Student: The target is EIIBC-Fru, from the Terrabacteria group.

Target sequence: MKVVAVTSCATGIAHTYMAAEAIMKVCKERGYKCKVEKQGALGLEDKLRDRDIKEADLIVFANDVGLTKAERFEPYKDKIFQTKPHEVIKDPNIIFSGK

Starting minibinder: SRRLLRFLELLLSELQSMPNASPKELERLFKSMEKEGIRMGVSKSDRDISFRAVKSLHRQLVKTQRAGELNLSRRQFVQQLIQIVRELIEEVRQ

Tutor: Every structure and shift in binding discussed here is predicted, not measured.

Student: How does the binder fare with S56R+I84W?

Tutor: It is far inferior by the score. Originally, S56 on binder helix 3 rests against target Y17, and I84 on helix 4 meets target I13, A14 and Y17. The variant cannot be placed reliably. Larger side chains may crowd this surface, but neither change can be blamed alone.

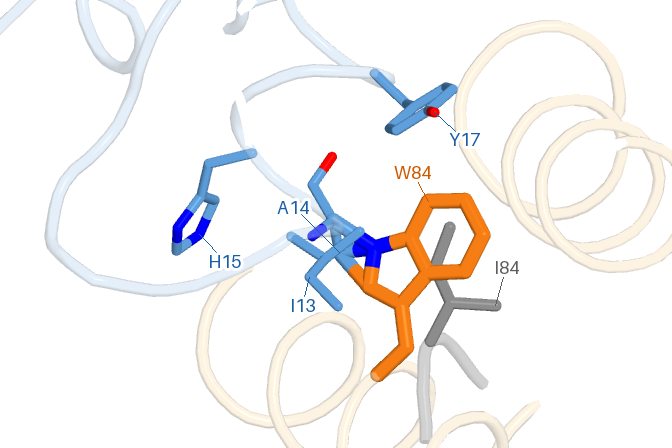
I84W beside target I13, A14, H15 and Y17, with the old side chain gray, the new one orange and target residues blue. Dashes in these pictures mark polar contacts in a single prediction; the text counts only contacts that most of the models share.

Student: What about L88Q+E91M?

Tutor: That too is far inferior, so the start remains the baseline. On helix 4, L88 covers target A14 and M18, while E91 touches M18 and hydrogen-bonds to target H15. No dependable binding arrangement emerges for the variant. Polar glutamine in a nonpolar spot could be responsible, as could the change at 91.

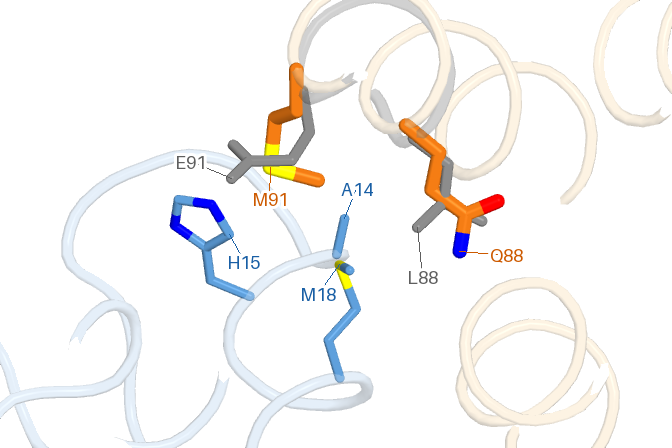
L88Q+E91M laid onto the earlier design's pose, with target A14, H15 and M18.

Student: And L57Y?

Tutor: By the score it is far superior, and it becomes the baseline. On helix 3, leucine reaches only target Y17, whereas tyrosine spans I13, Y17 and L42. The ring's broader coverage probably outweighs the accompanying losses: binder R52's salt bridge to target E21, and binder I84's contact with Y17.

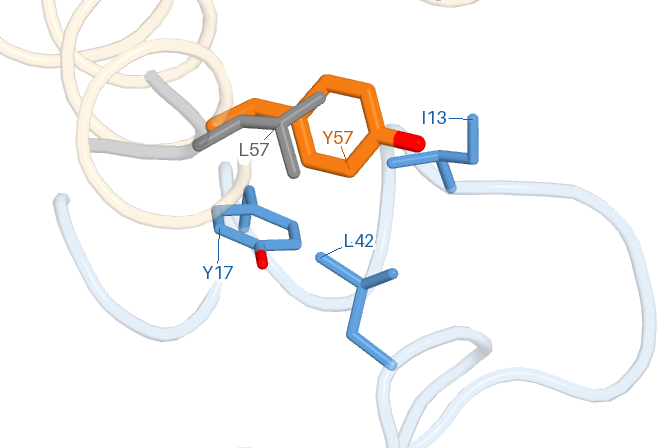
L57Y with target I13, Y17 and L42.

Student: What does I49M+Y57M do?

Tutor: The result is far inferior. Baseline I49, on helix 3, lies against target M18, A22 and K25, and Y57 makes the contacts just described. The variant's placement is uncertain. Flexible methionines may fit less snugly than a branched chain and a ring, though their effects cannot be separated.

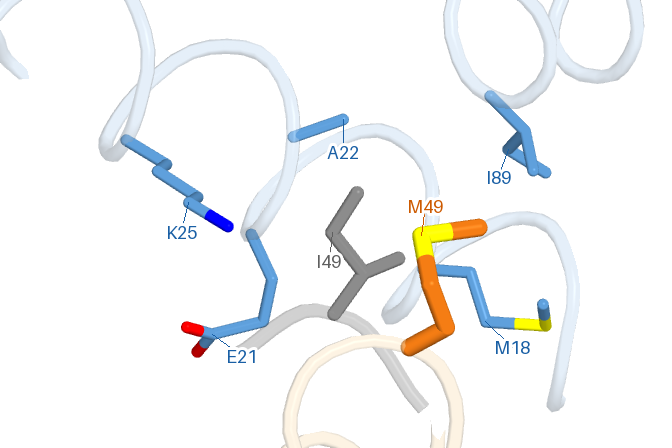
I49M with target M18, E21, A22, K25 and I89.

Student: How about Q83M?

Tutor: It scores about level, and the baseline stays. Both side chains at this helix 4 position merely graze target I13, so a greasier one presumably has little to cover.

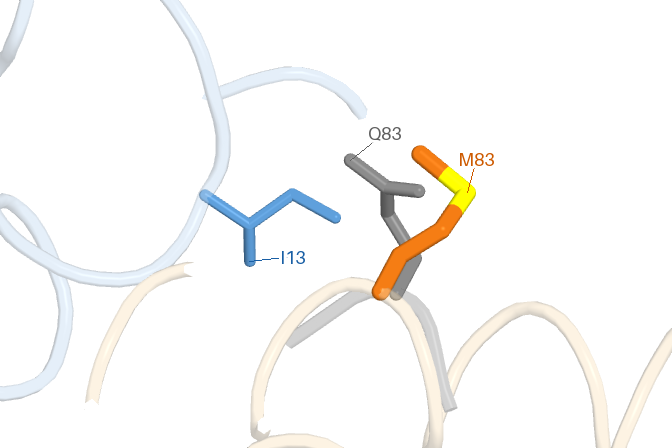
Q83M beside target I13.

Student: And S13N?

Tutor: The score is essentially unchanged, and the change is not kept. Binder position 13 is on helix 1, where neither serine nor asparagine keeps any lasting contact with the target.

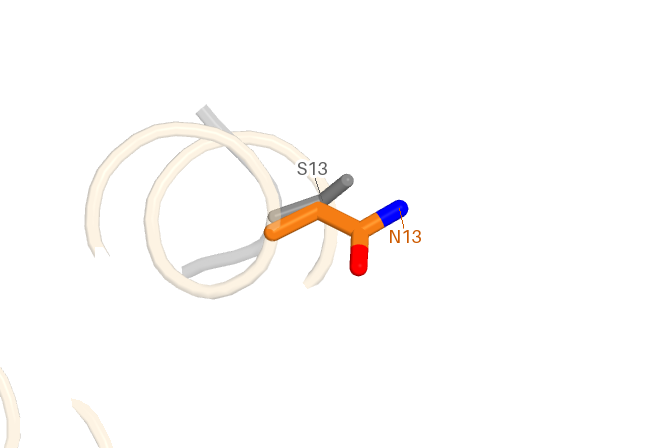
S13N, with no target residue near enough to draw.

Student: What happens with R52K+S56N?

Tutor: This variant is inferior by the score. On helix 3, lysine touches target E21 as arginine does, while asparagine retains serine's contact with target Y17 and adds a hydrogen bond to E21. The contacts do not explain the decline, and an extra hydrogen bond evidently guarantees no gain.

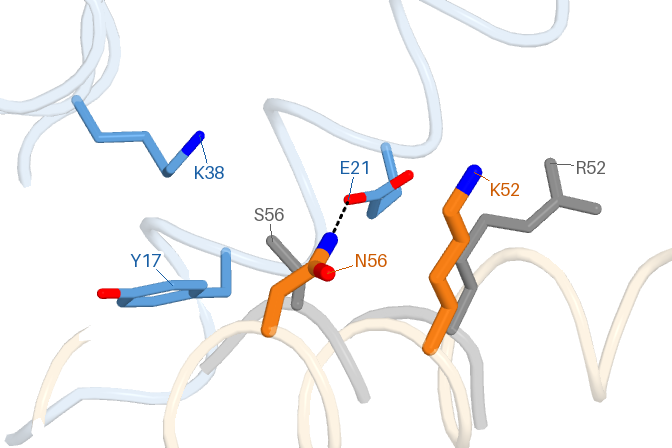
R52K+S56N with target Y17, E21 and K38.

Student: And R52Y+L61A?

Tutor: It comes out far inferior. In the baseline, these helix 3 residues meet target E21 and L42, respectively; the variant yields no trustworthy model of the complex. Alanine may leave L42 uncovered, or tyrosine may sit poorly beside E21, but the pair cannot tell us which.

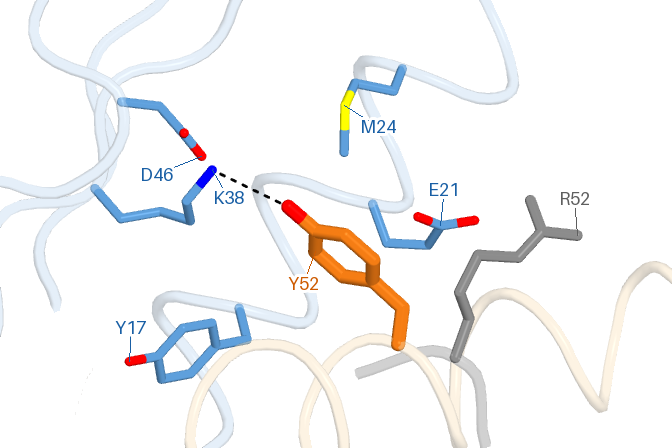
R52Y with target Y17, E21, M24, K38 and D46.

Student: What does E91W give?

Tutor: Roughly a tie, so E91 stays. Tryptophan keeps the contact with target M18 and reaches I89, but gives up H15, hydrogen bond included. Elsewhere, binder Q83 gains target I13 and binder I49 loses target K25. Gains and losses plausibly cancel.

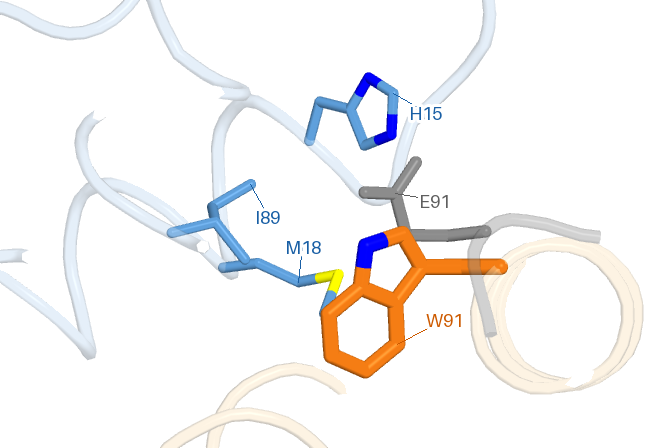
E91W with target H15, M18 and I89.

Student: How about L88I?

Tutor: It is far superior by the score and joins L57Y in the baseline. Leucine touches target A14 and M18, isoleucine only M18. Meanwhile, binder R52 regains its salt bridge to target E21, and binder Q83 settles against target I13. Branching nearer the backbone may let the helices seat better, although the local contacts alone do not explain so large a gain.

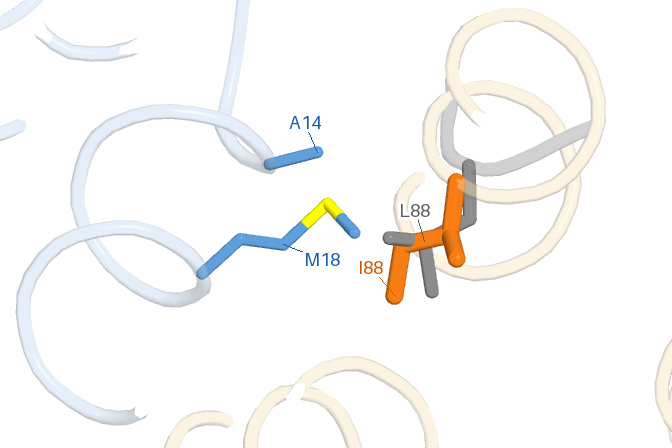
L88I with target A14 and M18.

Student: And L61I+I88V?

Tutor: The score is about the same, and neither change is carried forward. Isoleucine at 61 only brushes target L42, which leucine rests against, while valine at 88 still meets target M18. Valine branches like isoleucine, which may be why it is tolerated.

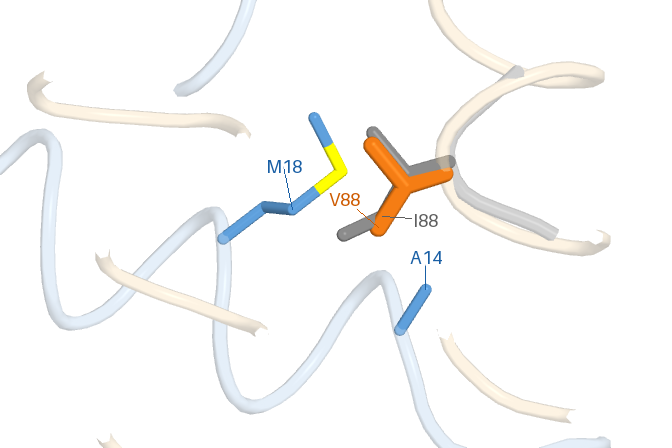
I88V with target A14 and M18.

Student: What about E87Y?

Tutor: That is far inferior. On helix 4, glutamate nestles against target G12, I13 and A14, hydrogen-bonding to the backbone of I13 and A14. Tyrosine still touches I13 and A14 but loses G12 and the hydrogen bonds, and binder Q83 slips off I13. A carboxylate suits the exposed backbone NH groups where a helix begins, so this probably removes an anchor.

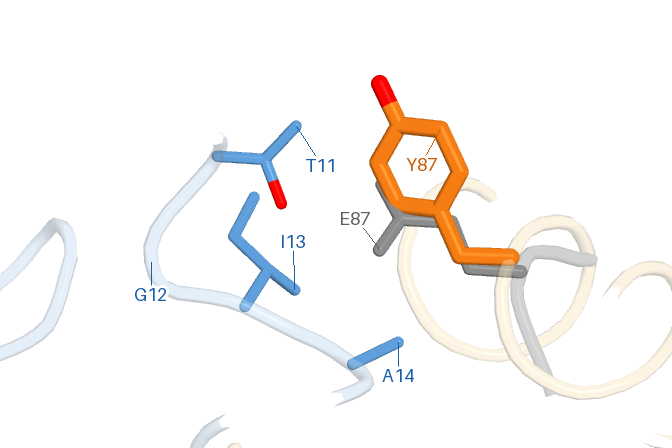
E87Y with target T11, G12, I13 and A14.

Student: How does Y57I fare?

Tutor: By the score, it is far inferior. Isoleucine retains target I13 and Y17 but misses L42. Helix 4 contacts also shift: binder Q83 and E87 lose contact with target I13, and binder I84 with A14, while binder I88 and E91 gain target A14 and H86, respectively. Since leucine also misses L42, tyrosine's reach seems to matter.

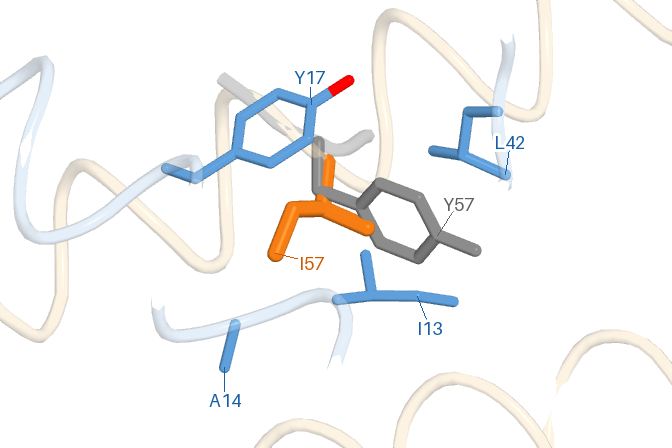
Y57I with target I13, A14, Y17 and L42.

Student: And S50F+E91F?

Tutor: The pair is superior by the score, and both changes enter the baseline. On helix 3, S50 hardly reaches target M18, whereas F50 lies against M18 and I89. F91 gives up the hydrogen bond to target H15, yet still touches H15 and M18 and adds H86 and I89. The rings probably extend the nonpolar coverage around M18, though neither can take sole credit.

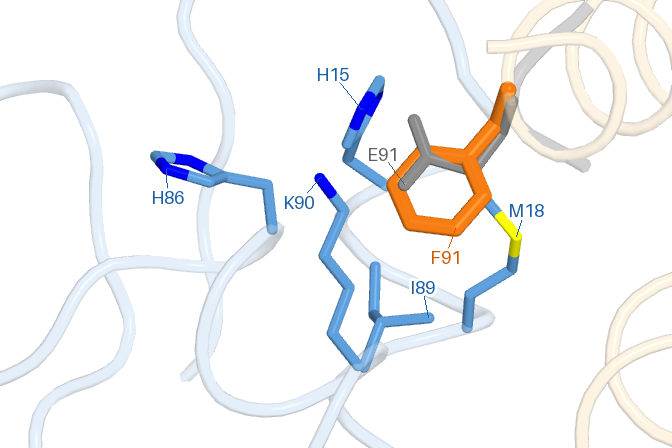
E91F with target H15, M18, H86, I89 and K90.

Student: What comes of D48E+R52H?

Tutor: It is about even with the baseline, which stays. On helix 3, D48 rests against target K25, whereas E48 sits near the like charge of target E29. Histidine touches target E21 without arginine's salt bridge, and target Y17 gains binder S56 while losing binder I84. These charge pairings appear to matter little.

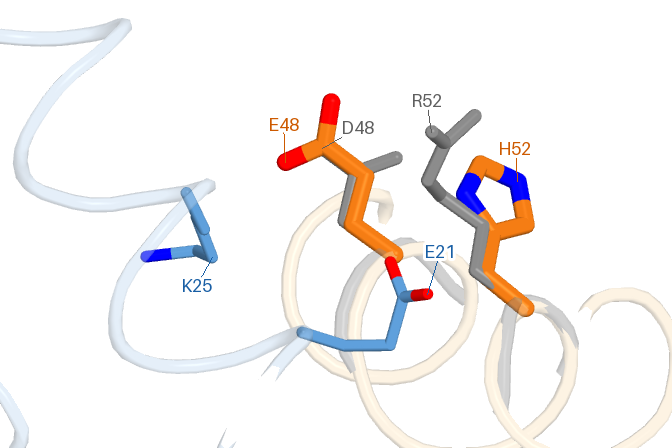
D48E+R52H with target E21 and K25.

Student: And R52M alone?

Tutor: Again the score is comparable, and R52 remains. Methionine lies against target E21 with no salt bridge, while binder S56 picks up target Y17. This suggests that the bridge is dispensable.

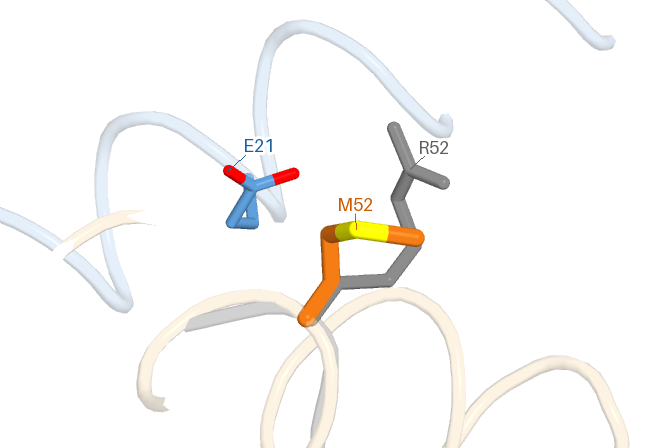
R52M beside target E21.

Student: What about I49N?

Tutor: It is far inferior by the score. Isoleucine fits against target M18, A22 and K25; asparagine only skims these and E21. Target Y17 again trades binder I84 for S56. A polar amide is probably a poor match for methionine, alanine and the hydrocarbon stem of lysine.

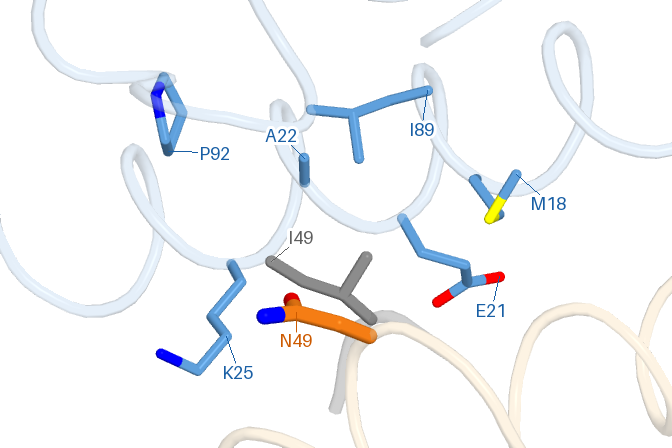
I49N with target M18, E21, A22, K25, I89 and P92.

Student: Which design is best overall?

Tutor: The one carrying S50F+L57Y+L88I+E91F. It is far superior to the start by the score, and its interface is predicted with confidence.

Final sequence: SRRLLRFLELLLSELQSMPNASPKELERLFKSMEKEGIRMGVSKSDRDIFFRAVKSYHRQLVKTQRAGELNLSRRQFVQQLIQIVREIIEFVRQ

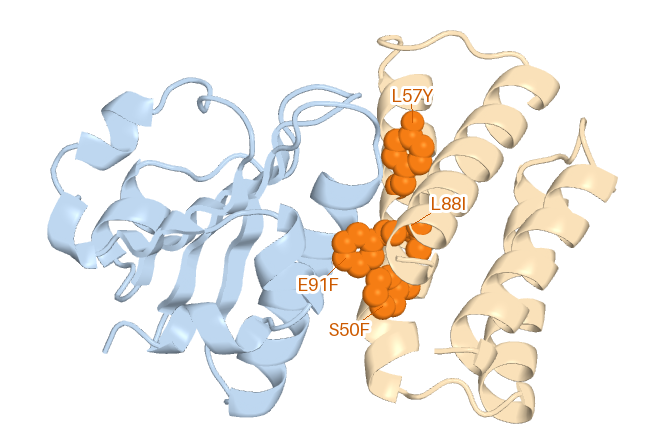
The final complex, with the target pale blue, the binder pale orange and side chains that differ from the start as orange spheres.

Student: So what does this target want from a binder?

Tutor: The predictions favor nonpolar coverage from binder helices 3 and 4, together with a polar anchor. That means tyrosine at 57 across target I13, Y17 and L42, isoleucine at 49 against target M18 and A22, and glutamate at 87 bonding to the target backbone at I13 and A14. Around target M18, they favor isoleucine over leucine at 88, with valine apparently tolerated, and phenylalanines together at 50 and 91, both reaching target I89.

They disfavor asparagine at 49, leucine or isoleucine at 57, and tyrosine at 87. Extra bulk at 56 and 84, alanine at 61 and glutamine at 88 also deserve caution, though each appears only in a paired change. Binder positions 13 and 83 and the salt bridge from 52 seem to contribute little to predicted binding.